The target is an SDR family oxidoreductase from Pseudomonadota, possibly a single domain of it: MQENKVIIITGGSSGIGRAAALRFANQGDKVLITGRRAGPIEKTMAEHQNIAGLIADTASAEDAERTIAEAIGKWGRLDTLVNNAGAGAIL

The starting binder is an antibody Fv: VH: EVQLEQSGAELMKPGASVKISCKATGYIVVLHYLEWIKQRPGHSLEWIGEILAFRGKEYYNEKVKGKVTFTADASSNTAYMQLSSLTSEDSAVYYCARFEFPGAYWGQGTTLTVSS VL: DIELTQSPATLSVTPGDSVSLSCRASQSVDERLHWYQQKSHESPRLLIKYIDLSVSGIPSRFSGSGSGTDFTLSINSVETEDFGVYFCQQNKKLPWTFGGGTKLDIK

Predicted structure:
Amino acid sequence: MQENKVIIITGGSSGIGRAAALRFANQGDKVLITGRRAGPIEKTMAEHQNIAGLIADTASAEDAERTIAEAIGKWGRLDTLVNNAGAGAIL
Amino acid sequence: EVQLEQSGAELMKPGASVKISCKATGYIVVLHYLEWIKQRPGHSLEWIGEILAFRGKEYYNEKVKGKVTFTADASSNTAYMQLSSLTSEDSAVYYCARFEFPGAYWGQGTTLTVSS
Amino acid sequence: DIELTQSPATLSVTPGDSVSLSCRASQSVDERLHWYQQKSHESPRLLIKYIDLSVSGIPSRFSGSGSGTDFTLSINSVETEDFGVYFCQQNKKLPWTFGGGTKLDIK
């Protein structure tokens, strides 16, 4: 049984977050990555058609709301939020 | 393939109200933020506000509070902006737009002329 | 509100010239600064996103630079279809705001 998820990964344009985004995308999941820099986001998006991106500051409640809205607008659901960018953040 | 088609030009008297439409094709309008922008002749672009109808969220620029109301209709895939108590200051071209971060889709504009 | 100040208001050039248009923000907008072109009787068209990132379908003679509060749109070897008005726009903090515009005129 294949189950495609919709996943948000904060800080998903570099490091561990980027690796996770690519792993999920390669499994067929839809992944929305966020980060503070547009260049790394676009480079990561170019590596897989299932990866979308958005500039967001994890300290901003409005950015968080827009990030959730973007995932729901693109794919109709949100299954998982991976809070990779903020140390110790509560989901 | 995303397109935003706006209603035609309006000529109105002071004190009247007008409703400008923005029909979306290529996506479901109520599931995304839709922006409204004003441009008076020879002036820059002014952001009026935005609506995310799916979530019942609306944001109005402080400068236009009480002047404008946003709505949207899912069955016709059309968004609306109503302007009330029109004055000559409301004469402008009005755009609807979708800012798909990072990207943008704009309607063709609706010219509103308010004259006595 | 974040104010965007563009200069010069008008820039007159001959086709083939290279030009730079300035946009200054009243506070940092991080990388959330975008450039639009508007020709007479047309909707704005996105030229450059996030300071310096290219947009599909936009000629490579358009480029952006800057950081924080001081940004530049450069047009290398202006062509006749480039005449019009150029706006910067920020989406760091609501309300979204645009600069006053720079009109690029033929000399």
């Amino acid at each position: 049984m294949q189950e495609n998820k919709v996943i948000i990964i904060t800080g998903g344009s570099s490091g561990i977050g980027r690796a996770a985004a690519l792993r999920f995308a390669n499994q067929g999941d839809k992944v929305l990555i966020t980060g503070r820099r547009a260049g790394p986001i676009e480079k990561t998006m170019a590596e897989h058609q299932n990866i979308a991106g958005l500039i967001a500051d994890t300290a901003s409640a409005e950015d968080a709301e827009r990030t959730i809205a973007e995932a729901i607008g693109k794919w109709g659901r949100l299954d998982t939020l991976v809070n990779n960018a903020g140390a110790g953040a509560i989901l | 393939e995303v397109q935003l088609e706006q209603s035609g030009a309006e000529l109105m008297k002071p004190g009247a109200s007008v409703k400008i439409s923005c029909k979306a094709t290529g996506y479901i309008v109520v599931l995304h933020y839709l922006e409204w922008i004003k441009q008076r002749p020879g002036h820059s672009l002014e952001w009026i506000g935005e609506i995310l109808a799916f979530r019942g969220k609306e944001y109005y620029n402080e400068k236009v509070k009480g002047k404008v109301t946003f709505t949207a209709d899912a069955s016709s895939n059309t968004a609306y902006m109503q302007l009330s108590s029109l004055t000559s200051e409301d004469s402008a071209v009005y755009y609807c737009a979708r800012f798909e971060f990072p990207g943008a889709y704009w309607g063709q504009g609706t010219t509103l002329t308010v004259s006595s | 509100d974040i104010e965007l100040t563009q200069s010069p208001a008008t820039l007159s050039v001959t086709p083939g010239d290279s030009v730079s248009l300035s946009c200054r923000a009243s506070q940092s907008v991080d990388e959330r600064l975008h450039w639009y072109q508007q020709k007479s009787h047309e909707s704005p068209r996105l030229l450059i996103k996030y300071i310096d990132l290219s947009v599909s379908g936009i000629p490579s003679r358009f480029s952006g630079s800057g950081s924080g509060t001081d940004f530049t749109l450069s047009i290398n070897s202006v062509e006749t279809e480039d005449f019009g008005v150029y706006f910067c726009q920020q989406n760091k903090k609501l309300p979204w705001t645009f600069g006053g515009g720079t009109k690029l005129d033929i000399k």

The site is largely helical and rich in charge. Target residues Asp63, Glu65, Arg66 and Lys74 lie along one stretch, while Ala38, Ile41, Met45 and the strand residue Ile55 offer nonpolar surface near Arg37 and Glu42. Residues are numbered sequentially along each chain, not by an antibody scheme. All structures and binding outcomes here come from computation, not measurement.

The first design puts tyrosine in place of heavy-chain Leu31 and isoleucine in place of both light-chain Arg32 and Leu94. Computed binding goes down. In the parent sequence, meaning the best design so far, the leucines rest against target Gly73 and Glu62, and the arginine forms a salt bridge with target Asp63. The variant cannot be placed reliably. Losing that charge pair is a plausible cause, though any of the mutations could contribute.

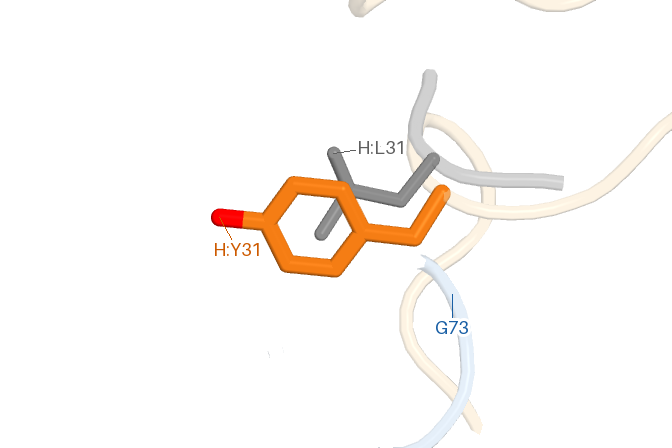
Tyrosine in place of heavy-chain Leu31 near target Gly73, with the old side chain gray, the new one orange and the target blue. These views use one predicted model apiece and draw its polar contacts as dashes; the text counts only contacts that most of the models share.

With aspartate in place of heavy-chain Glu100, computed binding drops. The glutamate, in CDR-H3, pairs with target Lys74. Aspartate keeps the charge on a shorter side chain, so it may position that charge less well, but the modelled complex is too uncertain to tell.

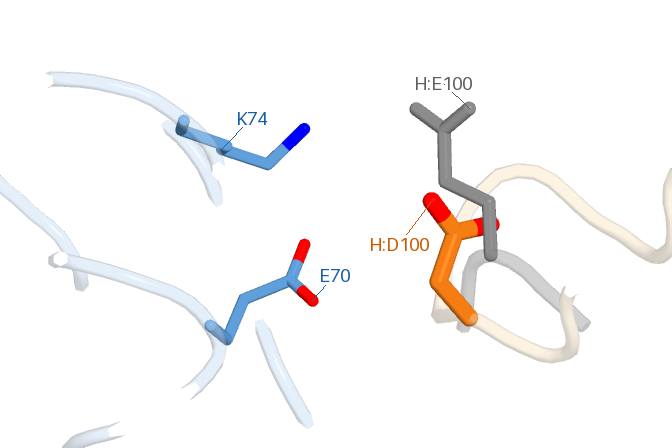
Aspartate in place of heavy-chain Glu100, with target Glu70 and Lys74.

Serine in place of heavy-chain Phe54 raises computed binding and joins the parent sequence. The CDR-H2 phenylalanine lies against target Ile72, whereas serine makes no lasting contact. A lost contact does not explain a gain; perhaps the bulky ring costs more to accommodate than it returns.

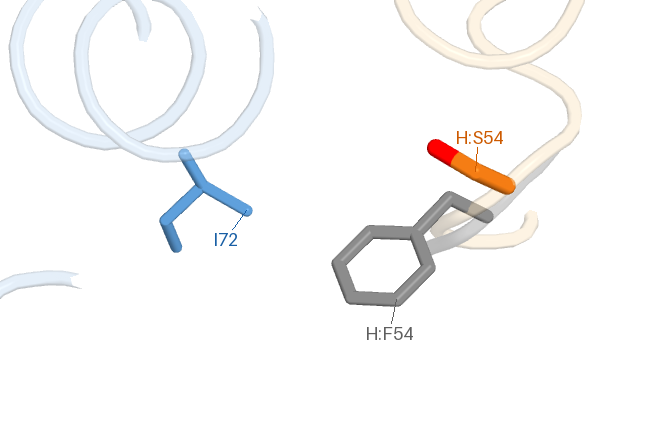
Serine in place of heavy-chain Phe54, beside target Ile72.

Isoleucine in place of heavy-chain Glu58 leaves computed binding about level. Neither side chain steadily engages the target, and although neighboring heavy-chain Lys57 stops packing against target Glu65, that appears to cost little. The parent sequence keeps glutamate.

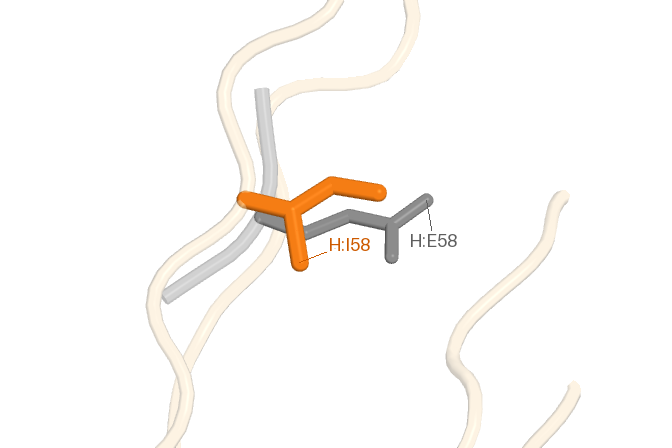
Isoleucine in place of heavy-chain Glu58, with no target residue close enough to draw.

The next design has arginine in place of light-chain Tyr50, and computed binding falls sharply. The CDR-L2 tyrosine covers target Ala38 and Ile55, while the variant has no dependable binding arrangement. A flexible, charged side chain is probably a poor substitute on this nonpolar patch.

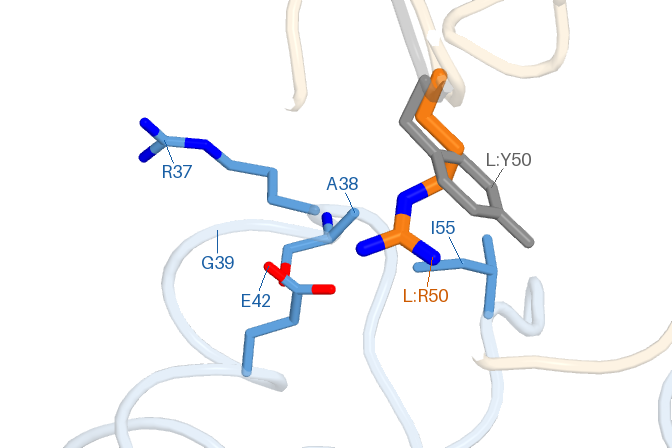
Arginine in place of light-chain Tyr50, overlaid on the earlier design's pose, with target Arg37, Ala38, Gly39, Glu42 and Ile55.

Threonine in place of heavy-chain Leu52 comes with isoleucine in place of light-chain Glu31 and serine in place of light-chain Leu94. Computed binding goes far down. In the parent sequence, the glutamate makes a salt bridge with target Arg37 and a hydrogen bond to the backbone of target Ala38, neither of which an isoleucine side chain can supply. The heavy-chain leucine grazes target Ala69 and the light-chain one meets target Glu62. With no trustworthy structure for the variant, the blame cannot be divided.

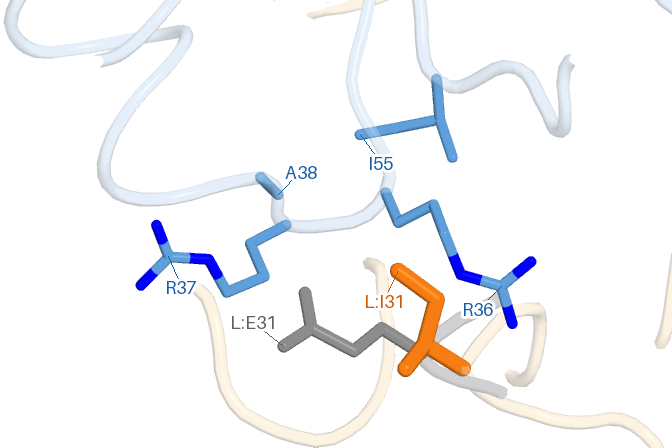
Isoleucine in place of light-chain Glu31, with target Arg36, Arg37, Ala38 and Ile55.

Arginine in place of heavy-chain Lys57 makes little difference to computed binding. It preserves the packing and salt bridge with target Glu65, and heavy-chain Arg55 now pairs with that glutamate too. Either positive side chain seems to serve, and lysine stays.

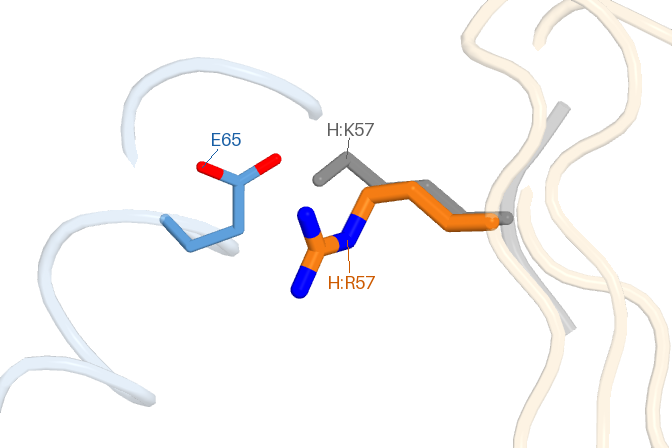
Arginine in place of heavy-chain Lys57, beside target Glu65.

With glycine in place of heavy-chain Ser54, computed binding holds steady. Neither residue keeps a contact with the target, though heavy-chain Arg55 gains one with target Ala69. This suggests the earlier gain comes from removing phenylalanine rather than adding a hydroxyl. Serine is retained.

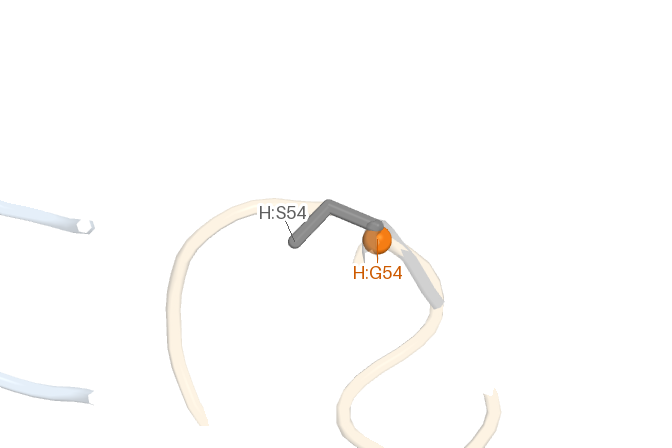
Glycine in place of heavy-chain Ser54, with no target residue within drawing range.

Another design combines tryptophan in place of heavy-chain Tyr33, arginine in place of heavy-chain Lys57 and threonine in place of light-chain Leu53. Computed binding drops steeply, and no clear pose emerges. The original tyrosine leans on target Arg66, and the leucine on target Ala38 and Gly39. Since the arginine is tolerated alone, suspicion falls on the larger ring, the smaller and more polar threonine, or the combination.

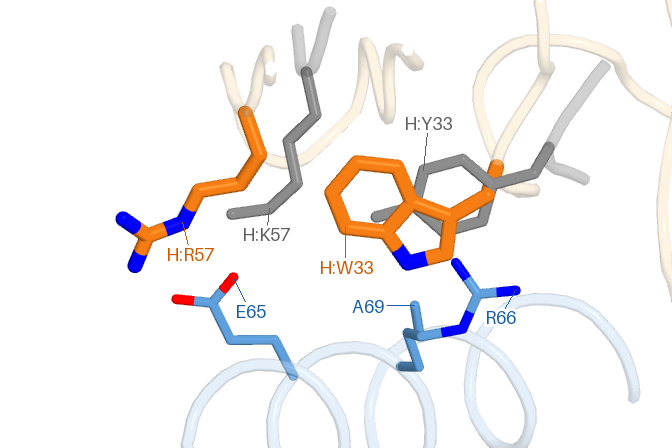
Tryptophan in place of heavy-chain Tyr33 and arginine in place of heavy-chain Lys57, with target Glu65, Arg66 and Ala69.

Phenylalanine in place of light-chain Trp96 leaves computed binding essentially unchanged. The smaller CDR-L3 ring only brushes target Arg66, where tryptophan packs against it. New contacts, from heavy-chain Phe101 to target Leu54 and heavy-chain Pro102 to target Glu42, may compensate. The mutation is not carried forward.

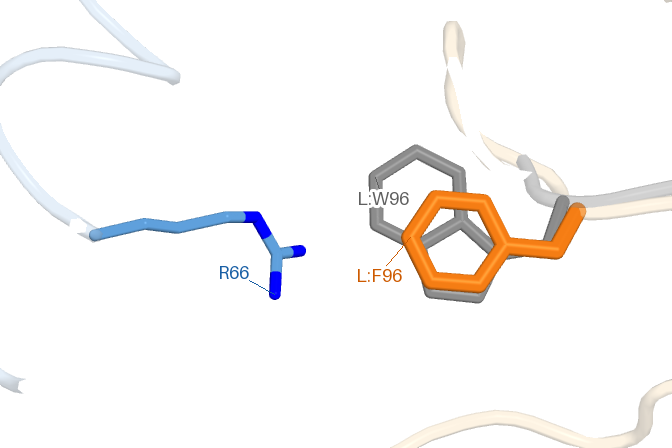
Phenylalanine in place of light-chain Trp96, beside target Arg66.

Putting phenylalanine in place of light-chain Arg32 sends computed binding far down. This CDR-L1 arginine both lies against target Ile55 and pairs with target Asp63. A ring might supply packing but cannot answer the negative charge, a likely reason for the loss, although the variant's placement is uncertain.

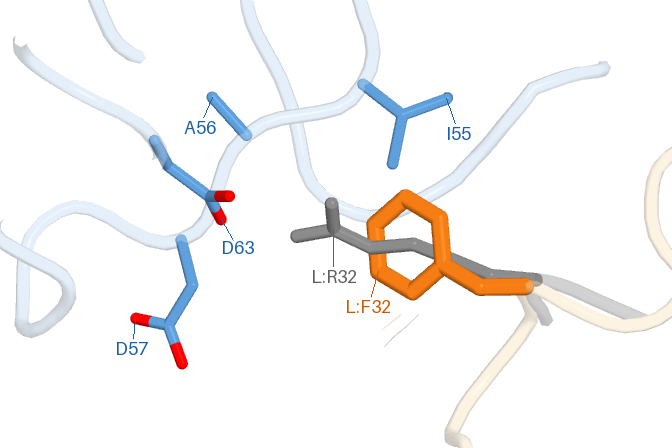
Phenylalanine in place of light-chain Arg32, overlaid on the earlier design's pose, with target Ile55, Ala56, Asp57 and Asp63.

Next come valine in place of heavy-chain Phe101, isoleucine in place of light-chain Glu31 and proline in place of light-chain Lys49. Computed binding plunges. The phenylalanine spans target Ala38, Ile41, Met45, Gly53 and Ile55, more than valine is likely to cover. The other mutations remove the charged partners of target Arg37 and Glu42, and proline may distort the framework. No reliable complex is available to separate these effects.

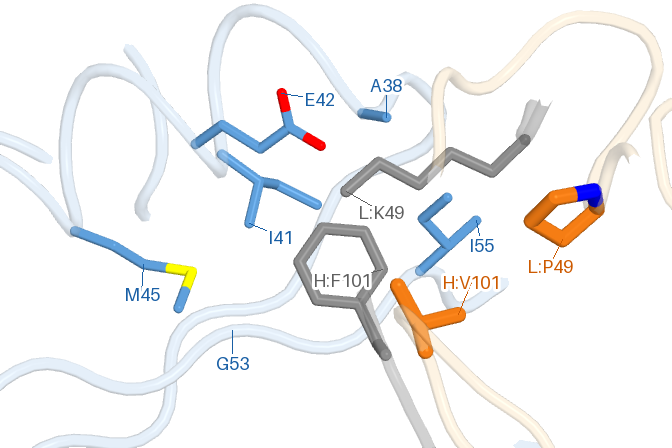
Valine in place of heavy-chain Phe101 and proline in place of light-chain Lys49, with target Ala38, Ile41, Glu42, Met45, Gly53 and Ile55.

Phenylalanine in place of light-chain Tyr50 lowers computed binding by a wide margin. Both rings sit on target Ala38 and Ile55, so the contacts do not explain it. The only chemical difference is the hydroxyl, which suggests that this position needs more than an aromatic ring.

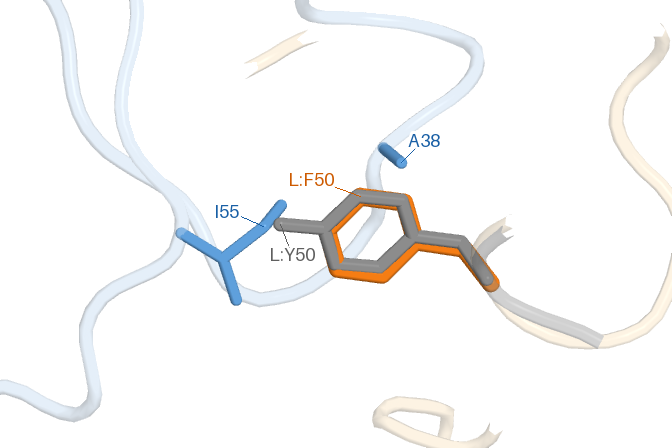
Phenylalanine in place of light-chain Tyr50, with target Ala38 and Ile55.

A further design has threonine in place of heavy-chain Pro102, glycine in place of light-chain Asn91 and tyrosine in place of light-chain Trp96. Computed binding goes up substantially, and all three enter the parent sequence. Their own contacts are modest: threonine skims target Met45 where proline skims target Glu42, neither asparagine nor glycine holds the target, and tyrosine touches target Arg66 more lightly than tryptophan.

Elsewhere, heavy-chain Arg55 settles on target Ala69 and light-chain Leu53 on target Glu42. Heavy-chain Glu100 loses its salt bridge to target Lys74, and heavy-chain Phe101 leaves target Ile55. The CDR3 loops may be adjusting to a better overall fit, but no single mutation can be credited.

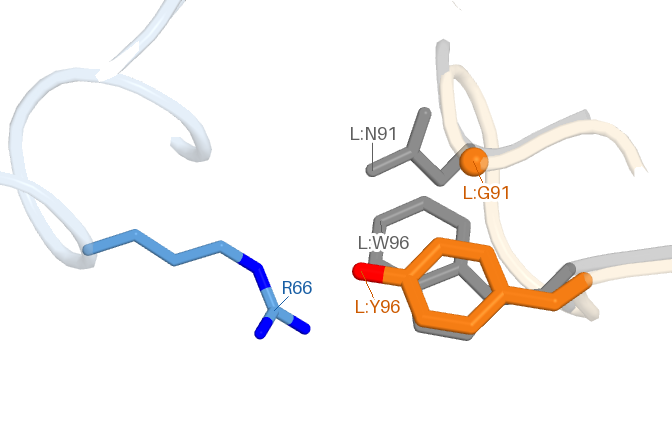
Tyrosine in place of light-chain Trp96 and glycine in place of light-chain Asn91, with target Arg66.

With methionine in place of both heavy-chain Arg55 and light-chain Glu31, plus tryptophan in place of light-chain Leu94, computed binding declines. The heavy-chain methionine keeps the contact with target Ala69. Tryptophan reaches target Glu62 where leucine only grazes target Arg66, and light-chain Tyr96 gains a hydrogen bond to that arginine. The light-chain methionine rests on target Arg37 and Ala38 but lacks glutamate's salt bridge and backbone hydrogen bond, a loss that may outweigh the additions.

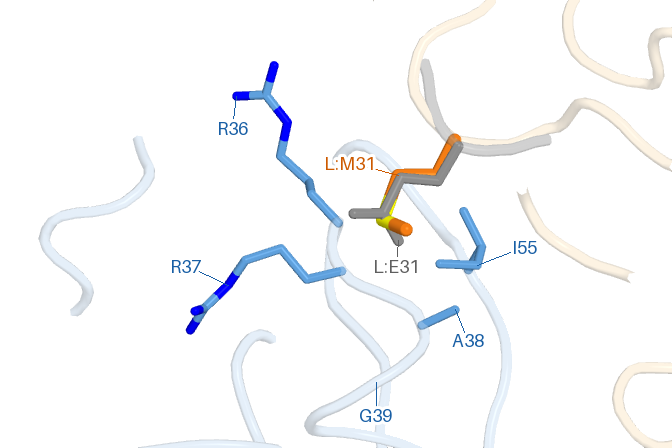
Methionine in place of light-chain Glu31, with target Arg36, Arg37, Ala38, Gly39 and Ile55.

Methionine in place of light-chain Glu31 also appears with alanine in place of heavy-chain His32 and isoleucine in place of light-chain Leu94. Computed binding falls heavily. The glutamate's polar contacts vanish again, and isoleucine, like leucine, hardly reaches the target. Alanine gives up histidine's hydrogen bond to the target Gly73 backbone and most of its packing, while heavy-chain Lys57 loses its salt bridge to target Glu65. New links from heavy-chain Tyr33 to target Glu65 and heavy-chain Arg98 to target Glu70 apparently cannot make up the difference.

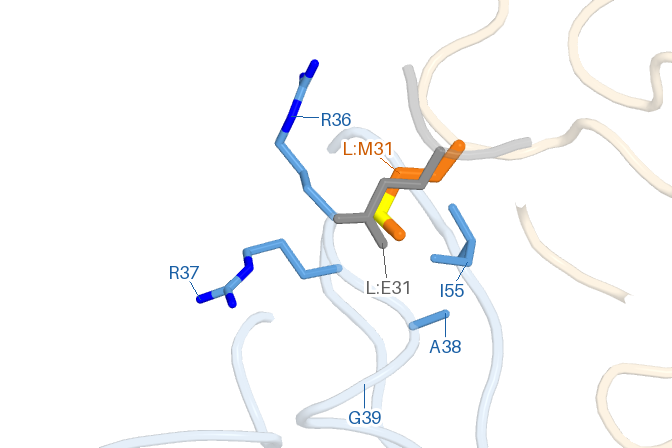
Methionine in place of light-chain Glu31 in this design, among target Arg36, Arg37, Ala38, Gly39 and Ile55.

Tyrosine in place of heavy-chain Phe101 takes computed binding down sharply. The ring still meets target Ile41, Met45 and Gly53, and the residue now hydrogen-bonds to target Glu42 and the Ala38 backbone. However, heavy-chain Glu100 ends up near the like-charged target Glu70, heavy-chain Arg55 leaves target Ala69, and light-chain Leu53 leaves target Gly39. Accommodating the hydroxyl may shift the wider interface unfavorably.

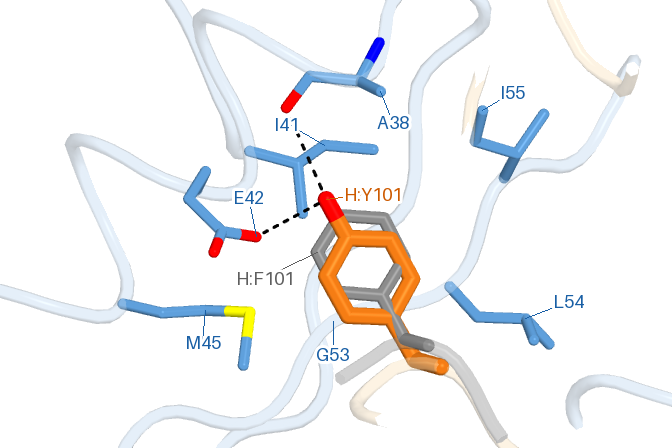
Tyrosine in place of heavy-chain Phe101, with target residues including Ala38, Ile41, Glu42 and Met45.

Tyrosine in place of heavy-chain His32, aspartate in place of heavy-chain Glu100 and phenylalanine in place of light-chain Tyr96 together reduce computed binding. The new tyrosine keeps the backbone hydrogen bond to target Gly73 and adds one to target Lys74, and the light-chain ring still just brushes target Arg66. Aspartate sits near the negative target Glu70, where glutamate has no steady contact, and heavy-chain Arg55 slips off target Ala69. Repulsion is a plausible contributor, given that aspartate alone also lowers computed binding in the starting sequence.

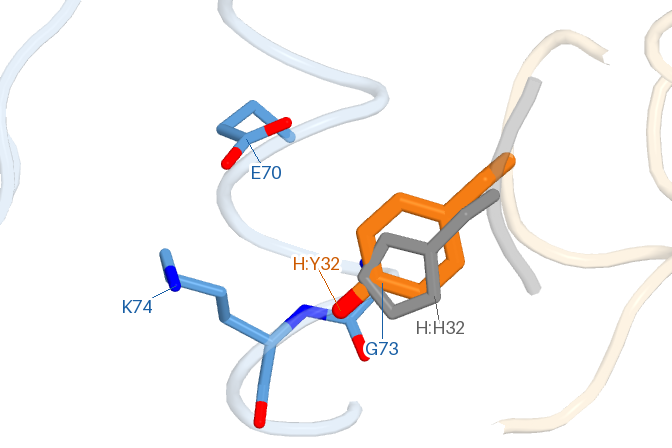
Tyrosine in place of heavy-chain His32, with target Glu70, Gly73 and Lys74.

The best design overall carries heavy-chain Ser54 and Thr102 with light-chain Gly91 and Tyr96. Its computed binding is far above the start, and its interface is predicted with confidence.

Its sequence is: VH: EVQLEQSGAELMKPGASVKISCKATGYIVVLHYLEWIKQRPGHSLEWIGEILASRGKEYYNEKVKGKVTFTADASSNTAYMQLSSLTSEDSAVYYCARFEFTGAYWGQGTTLTVSS VL: DIELTQSPATLSVTPGDSVSLSCRASQSVDERLHWYQQKSHESPRLLIKYIDLSVSGIPSRFSGSGSGTDFTLSINSVETEDFGVYFCQQGKKLPYTFGGGTKLDIK

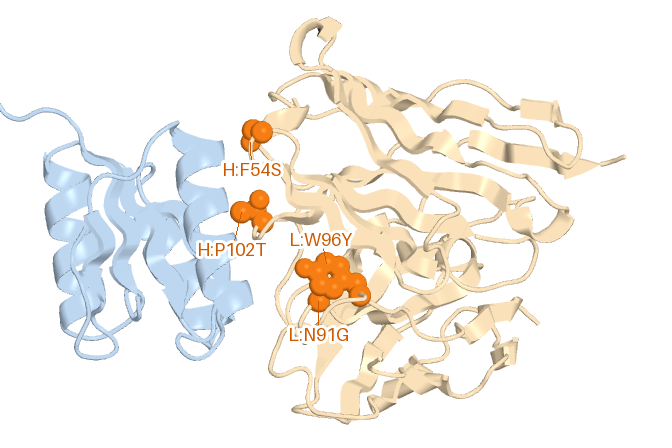
The whole final complex, with the target pale blue, the binder pale orange and side chains that differ from the start as orange spheres.

The predictions favor a binder that covers this target's nonpolar patch with particular rings and matches the charges around it. Heavy-chain position 101 prefers phenylalanine against target Ile41 and Met45, and light-chain position 50 prefers tyrosine against target Ala38 and Ile55, with light-chain Leu53 alongside. Among the charge pairs, light-chain Arg32 with target Asp63 has the clearest support. Light-chain Glu31 with target Arg37 also looks valuable, though it is only ever changed in combination.

The modelled interface further pairs light-chain Asp30 and Lys49 with target Arg36 and Glu42, heavy-chain Glu50 with target Arg66, and a positive residue at heavy-chain position 57 with target Glu65. Heavy-chain His32 holds the target Gly73 backbone, and heavy-chain Tyr33 lies against target Arg66. A small residue is favored at heavy-chain position 54, as is the set of heavy-chain Thr102 with light-chain Gly91 and Tyr96. The predictions argue against trading the light-chain charges for hydrophobic side chains, shortening heavy-chain Glu100 to aspartate, or treating phenylalanine and tyrosine as interchangeable on the nonpolar patch.